A minibinder against a clostridial ribonuclease P protein

The starting design was an 84-residue helical minibinder that sat with its first and fourth helices against the protein component of ribonuclease P from Clostridia. Every structure and binding outcome described here was predicted by computation, not measured.

Target sequence: MKRFPSVKKNSEFQVIYRNGTSYANRLLVMYVMKTGEDENRIGISVSKKVGNSVVRHHITRLLREIFRLNNNRIKTGLNIILVARGAARQSDYKHLEGAYLHLCGLHHILKESK

Starting binder sequence: PPKFKKHDVELMAEYVEATENPEFLRVYEELKTASGERAVELAEELLEILVEEDDDMAFYVEGQAENPEEALEFFRDVIEEVEQ

Structure prediction before any mutation:
Amino acid sequence: MKRFPSVKKNSEFQVIYRNGTSYANRLLVMYVMKTGEDENRIGISVSKKVGNSVVRHHITRLLREIFRLNNNRIKTGLNIILVARGAARQSDYKHLEGAYLHLCGLHHILKESK
Amino acid sequence: PPKFKKHDVELMAEYVEATENPEFLRVYEELKTASGERAVELAEELLEILVEEDDDMAFYVEGQAENPEEALEFFRDVIEEVEQ
């Protein structure tokens, strides 16, 4: 029979994809939408081109950790979606973190430092 | 200006190039030459297959397209990208 999308979490992804600003590099696509809330939230999608489910869950965990460890460097009030591209299959934490921060720079969401 | 961003189309094109789902590939191939109402039906079928196989990609298409006609437009851009 048919399968539905996930409930409200899935509609939240659609709103961000449709209305958010996006930039891409070789490893990731990043969508960003401002919210009226205080915290940042992350959604992660990993392409089947990246690998089997074990590989995809690993990449997802790395991206969540990258987000969490760098969140104090990011402006607040953002919904962020990261989409891992096929090239992420051969990547590691350090290269994924670099790709993430590069996109944060393109989106102008890094906190300024004096 | 293009209705769909290049990297959004490329992301789905990467999925098409990687997928081994025979039902998806059969419908995708038929869509390449379809027109009119049949093409809209095939685009809807592709989305239904994605919901079952890879719901993250289904939500991605639904983020690009609000209705079946827009889904067809998106998949046509994807076909052009894959065939280039």

Binder helix 1 lay across the target's strands, with H7 against target S22, Y23 and A24, D8 hydrogen bonded to target Y31, and L11 on target V83. The binder's E10 and E14 paired with target R85, and its E17 and E53 with target K49 and K48, respectively. From helix 4, Y60 met target Y17 and Y31, while E62 and the nearby loop residue E66 engaged target R18. Each round modified the best design so far, called the template.

In round 1, E66R gave a predicted interface about as good as the template's, and was not kept. The binder's salt bridge to target R18 became a close pairing of positive charges, though the side chains still packed together. A new hydrogen bond from binder D54 to target S47 may have offset the cost.

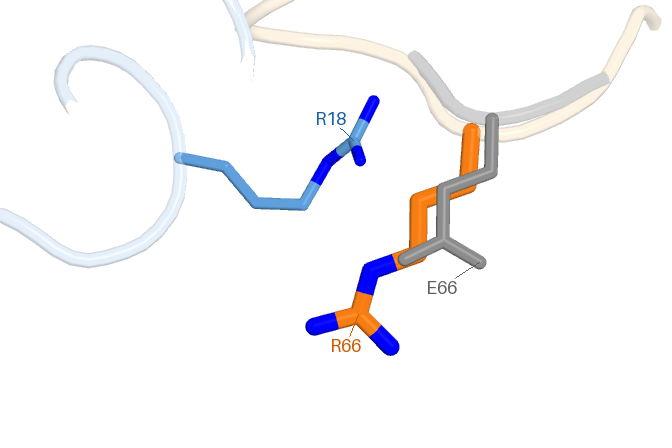
Binder E66R beside target R18, with the old side chain in gray, the new one in orange and target residues in blue. Here and below, any dashes link polar atoms that lie close in one sampled model; the text counts only contacts that most of the models share.

With T19S in round 2, the modelled complex was tighter, and this became the template. Neither threonine nor serine made a consistent target contact from this binder loop. Binder D54 gained a hydrogen bond to target S47, but that had also appeared in round 1 without a net benefit, so the contacts left the gain unexplained.

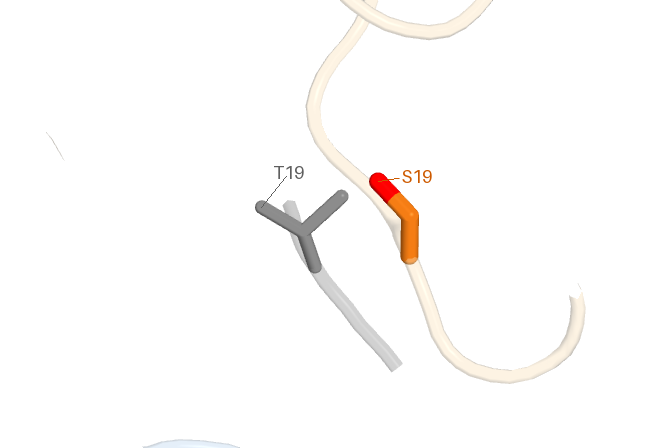
Binder T19S, with no target residue near enough to be drawn.

Following H7E+D56A in round 3, the binder was predicted to bind far more weakly, and could not be placed reliably on the target. Binder H7 had hydrogen bonded to target S22 and lain along that strand, while binder D56 had touched target S45 and bonded to the backbone of target V46. Losing either anchor could have been responsible.

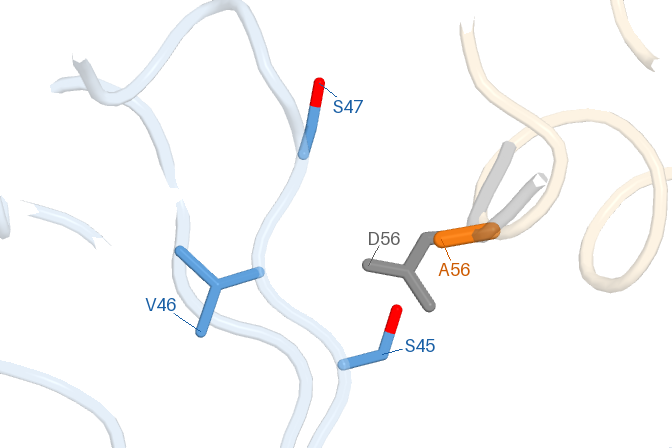
Binder D56A, laid onto the template's pose, with target S45, V46 and S47.

After Y60F in round 4, the computed affinity was much higher, and the mutation was carried forward. Without its hydroxyl, the ring gave up its hydrogen bond and packing with target Y31 but stayed on target Y17. Binder L11 gained target V29 and binder L47 gained target P5, while binder F59 left target N10. This patch probably prefers a nonpolar side chain, since a partly buried hydroxyl can cost more in lost hydration than its hydrogen bond repays.

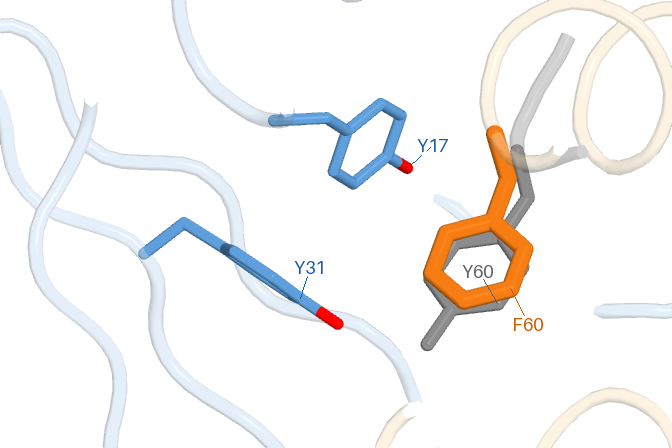
Binder Y60F with target Y17 and Y31.

In round 5, A18D was predicted to impair recognition severely. The helix 1 alanine had rested against target K49, whereas aspartate only grazed it, and binder E62 also lost target F4. Despite the opposite charges, a methyl group may suit the lysine's hydrocarbon stem better than a short carboxylate does.

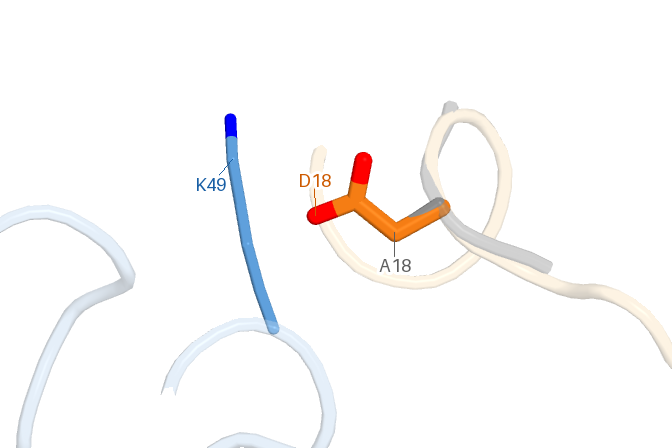
Binder A18D with target K49.

For D8G+L47I+E62L in round 6, the predicted interface was far worse than the template's, with no dependable binding arrangement. Binder D8 had bonded to target Y31, binder L47 had covered target F4 and P5, and binder E62 had contacted target F4, Q14 and R18. Glycine might also have loosened helix 1, but the three effects could not be separated.

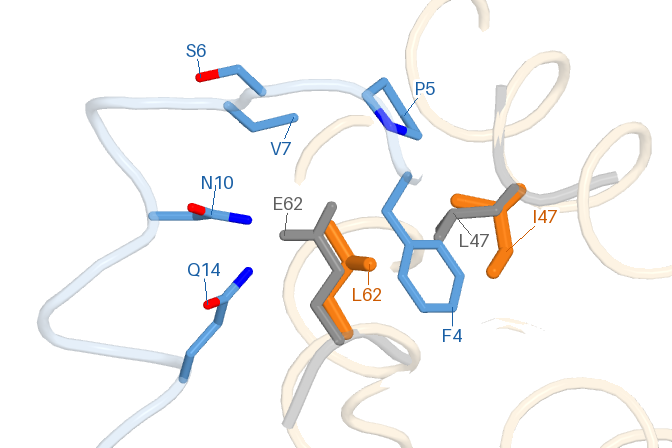
Binder E62L and L47I with target F4, P5, V7 and Q14 among the surrounding residues.

The complex bearing A71L, in round 7, was modelled as looser. Alanine in binder helix 5 had packed against target F4, but leucine found no lasting contact. Binder L47 and E62 also lost that ring, and L47 lost target P5, although binder F59 gained target N10. The larger side chain probably disturbed a close fit around the target's N-terminal loop.

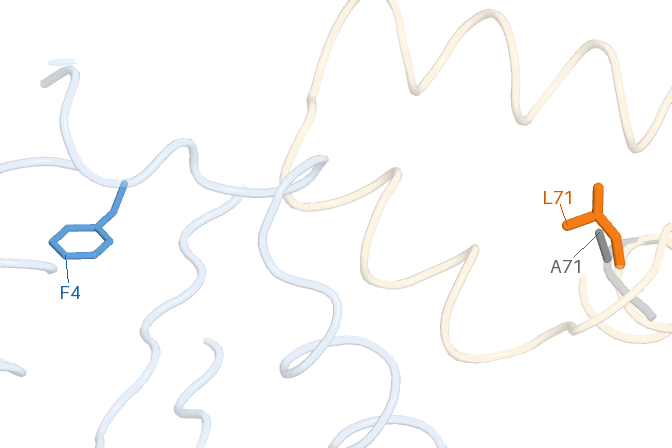
Binder A71L with target F4.

Following E14W+S19D+L47E in round 8, binding was expected to be much weaker, and no convincing complex emerged. The mutations removed the acid that paired with target R85, added a charge near target K49, and put a carboxylate where leucine had met target F4 and P5. The first and third looked chemically costly, though none was tested alone.

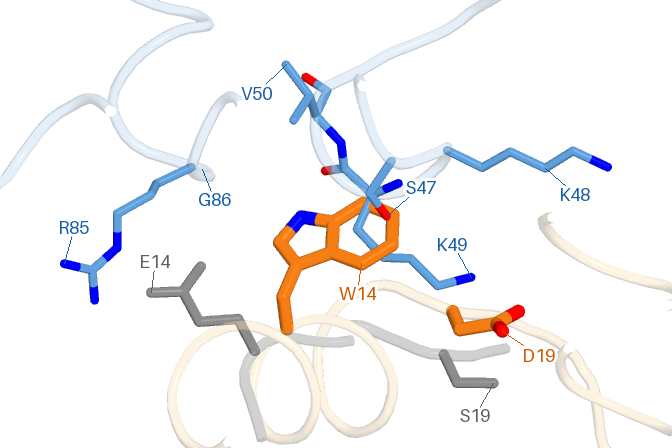
Binder E14W and S19D, laid onto the template's pose, near target K48, K49, R85 and G86.

After K5G in round 9, predicted affinity fell sharply, and the binder's placement became uncertain. The lysine had hydrogen bonded to target S22 from the loop before helix 1. Removing that side chain, making the loop more flexible, or both, may have unsettled this end of the interface.

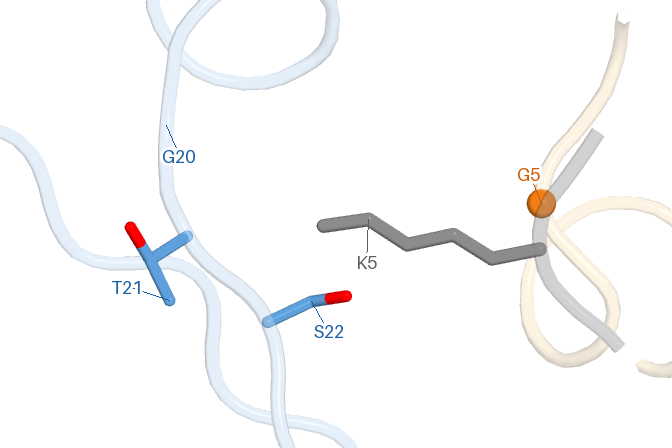
Binder K5G with target G20, T21 and S22.

In round 10, L11M+S19E+L47I greatly impaired modelled recognition. Binder M11 kept target V29 and V83 and reached target R85, and binder E19 formed a salt bridge with target K49. Binder I47, however, no longer held target F4 and P5, perhaps because isoleucine branches closer to the backbone. Whichever mutation was responsible, the added contacts did not compensate.

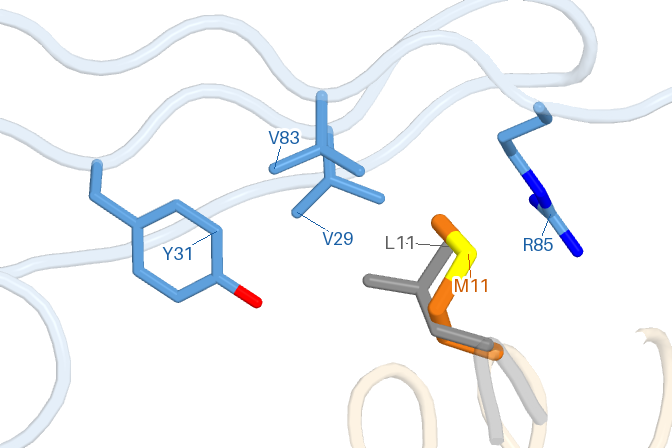
Binder L11M with target V29, Y31, V83 and R85.

With E14D+G63W in round 11, the computed interface was much poorer, and its geometry could not be trusted. Aspartate shortened the binder side chain that had reached target R85. Tryptophan added bulk where glycine had just brushed target Q14, Y17 and R18. Lost reach and crowding were both plausible causes.

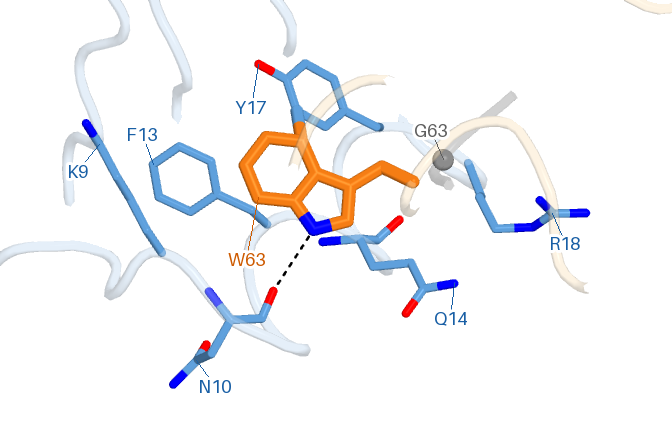
Binder G63W near target F13, Q14, Y17 and R18.

The complex with E14H+V51I, in round 12, was predicted to be far looser. Binder H14 lost the salt bridge to target R85 and only skimmed target K49 and G86, while I51 lost valine's slight contact with target V7. Elsewhere, binder L47 came off target P5, and binder E62 and P68 came off target F4.

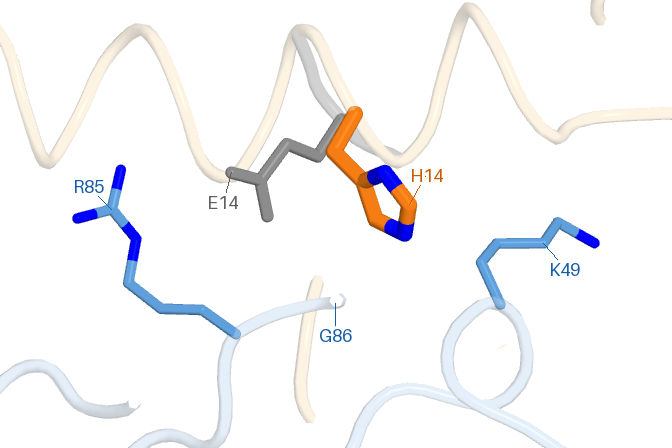
Binder E14H with target K49, R85 and G86.

Following E14H alone in round 13, the binder was again expected to bind far more weakly. The bridge to target R85 disappeared, along with some packing on target F4, P5 and V7. V51I was therefore unnecessary for a large loss, and a mostly neutral histidine seemed a poor substitute for glutamate opposite arginine.

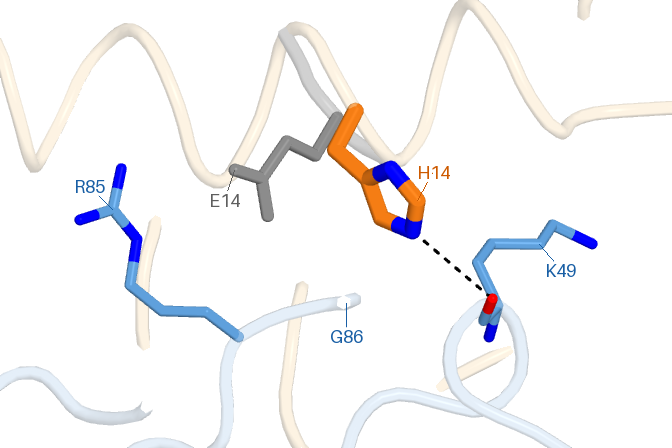
Binder E14H as a single mutation, with target K49, R85 and G86.

After E20L+N67F in round 14, the computed affinity was lower. These binder loop positions had lightly touched target K49 and F4, respectively, and neither hydrophobic replacement found a steady partner. Binder L47 and E62 also lost their packing on the target's N-terminal loop, as in round 7, suggesting an indirect effect.

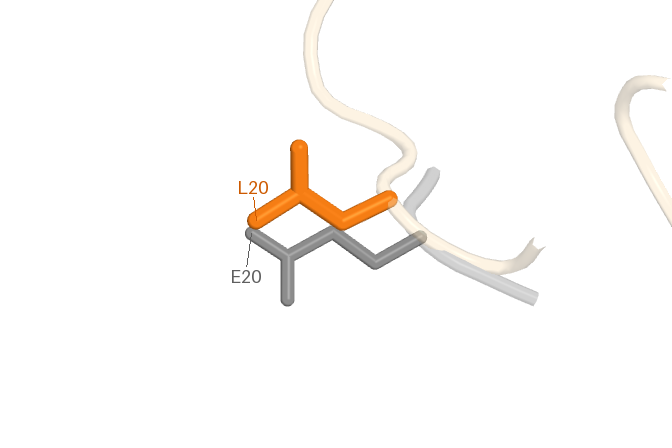
Binder E20L, with no target residue near enough to be drawn.

In round 15, F59V+E62M enhanced predicted recognition, and both entered the template. Binder F59 had lain on target V7 and K8, whereas valine met target V7, N10 and F13. Methionine gave up glutamate's contact with target F4 and hydrogen bond to target Q14, but packed against target P5, V7 and Q14 and kept the backbone bond to target R18. Binder D54 also settled against target S47. Together, the pair probably fitted helix 4 better to this partly nonpolar surface.

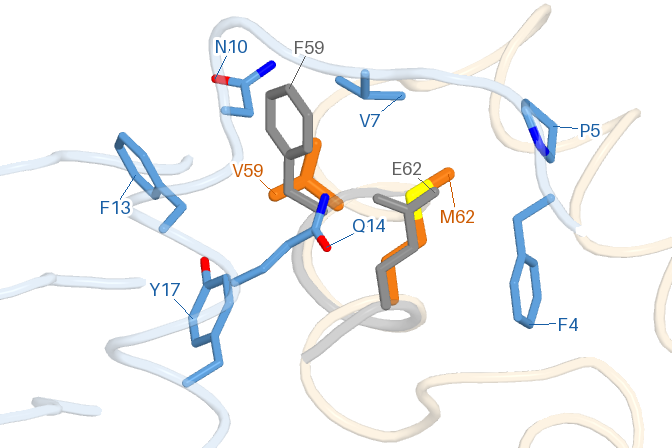
Binder E62M and F59V near target P5, V7, N10, F13 and Q14.

For E14Y+M62W+G63Y in round 16, the modelled interface was far worse than the new template's, with no reliable placement. The binder lost its E14 carboxylate opposite target R85 and presented two large rings where methionine and glycine had faced the surface around target Q14. Crowding may have compounded the loss of charge.

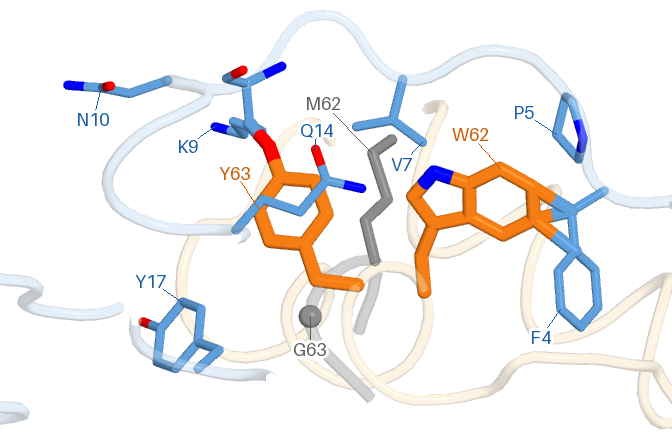
Binder M62W and G63Y near target P5, V7, Q14 and Y17.

With H7Q+D55M+F60I in round 17, the predicted complex was much looser. Binder Q7 kept the bond to target S22 but traded target A24 for V29. Binder M55 only grazed target N10, much as aspartate had grazed target K9, and binder I60 kept target Y17 while adding V83. Among other shifts, binder K5 moved from target S22 to the backbone of Y17, binder E10 lost target R85, and binder L47 lost target P5. That wider rearrangement may have mattered more than the local changes.

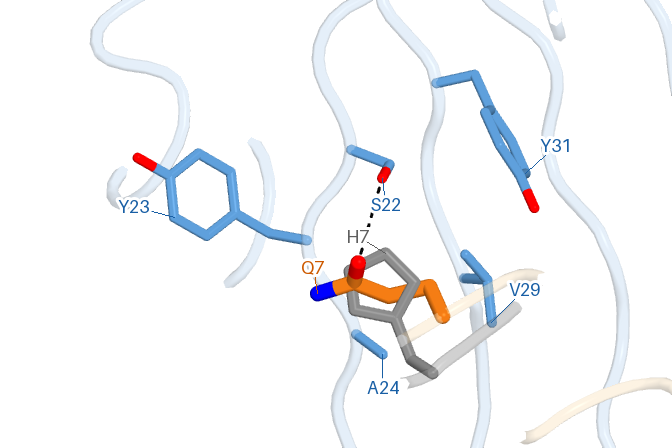
Binder H7Q with target S22, Y23, A24, V29 and Y31.

Following Y15W+D55E+Q64L in round 18, the binder was predicted to bind more strongly, and it became the template. Tryptophan rested on target K49 as tyrosine had, and binder position 64 stayed at the fringe of target Y17. The longer E55 exchanged a marginal contact with target K9 for packing on target V7 and a hydrogen bond to target N10. Binder E53 gained a salt bridge to target K49, and binder G63 a backbone bond to target R18, while binder D56 released target S45 and V46. No single mutation could be given the credit.

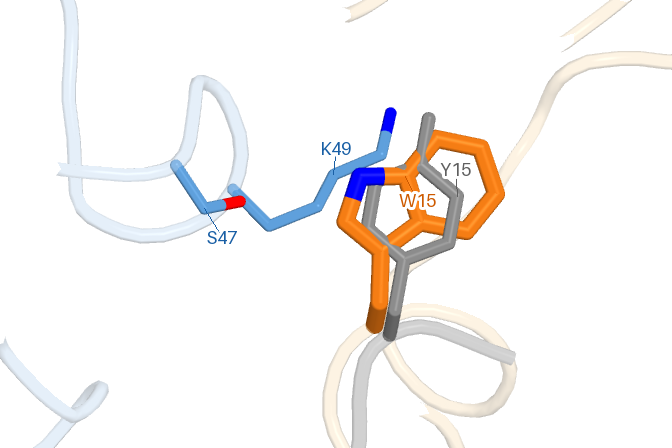
Binder Y15W with target S47 and K49.

After E48D+F60M in round 19, the computed affinity was about the same, and the template stayed. Either acid at binder position 48 scarcely reached target P5. Methionine retained phenylalanine's packing on target Y17 but not on Y31, suggesting that binder position 60 did not strictly need a ring.

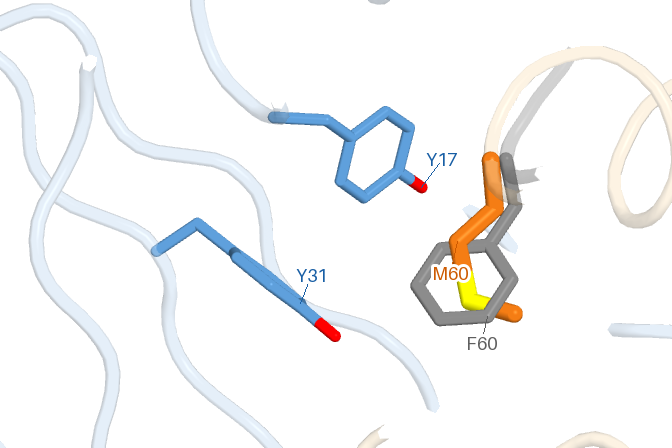
Binder F60M with target Y17 and Y31.

The best design was the one from round 18, carrying Y15W+T19S+D55E+F59V+Y60F+E62M+Q64L. Its interface was modelled with confidence, and its predicted binding was far better than that of the starting design.

Final binder sequence: PPKFKKHDVELMAEWVEASENPEFLRVYEELKTASGERAVELAEELLEILVEEDEDMAVFVMGLAENPEEALEFFRDVIEEVEQ

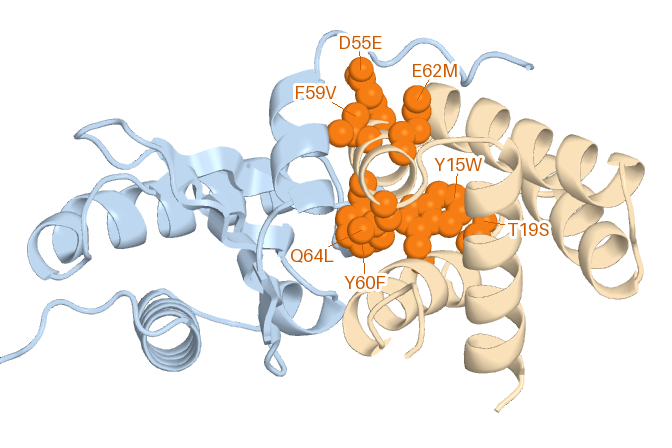
The whole final complex, with the target in pale blue, the binder in pale orange and side chains that differ from the start as orange spheres.

Against this target, the predictions favored a binder with glutamates at 10 and especially 14 facing target R85, and with K5, H7 and D8 hydrogen bonding to target S22 and Y31. They favored nonpolar packing from binder L11 onto target V29 and V83, and from binder A18 and an aromatic residue at 15 onto target K49. Opposite target Y17, binder position 60 did best with phenylalanine, with methionine apparently tolerated. Around the target's N-terminal residues, the preferred binder had L47 and a small A71, joined by E55, V59 and M62, which were favored only as parts of combinations. Serine was preferred to threonine at binder position 19, for no evident reason.

The predictions argued against replacing binder E14, putting glycine at 5 or aspartate at 18, or enlarging A71. Less directly, they disfavored large rings at binder position 63 and substitutions at 7 or 47. Extra hydrogen bonds or salt bridges did not reliably improve predicted binding, and designs in which binder L47 lost its hold on the target's N-terminal loop consistently fared worse.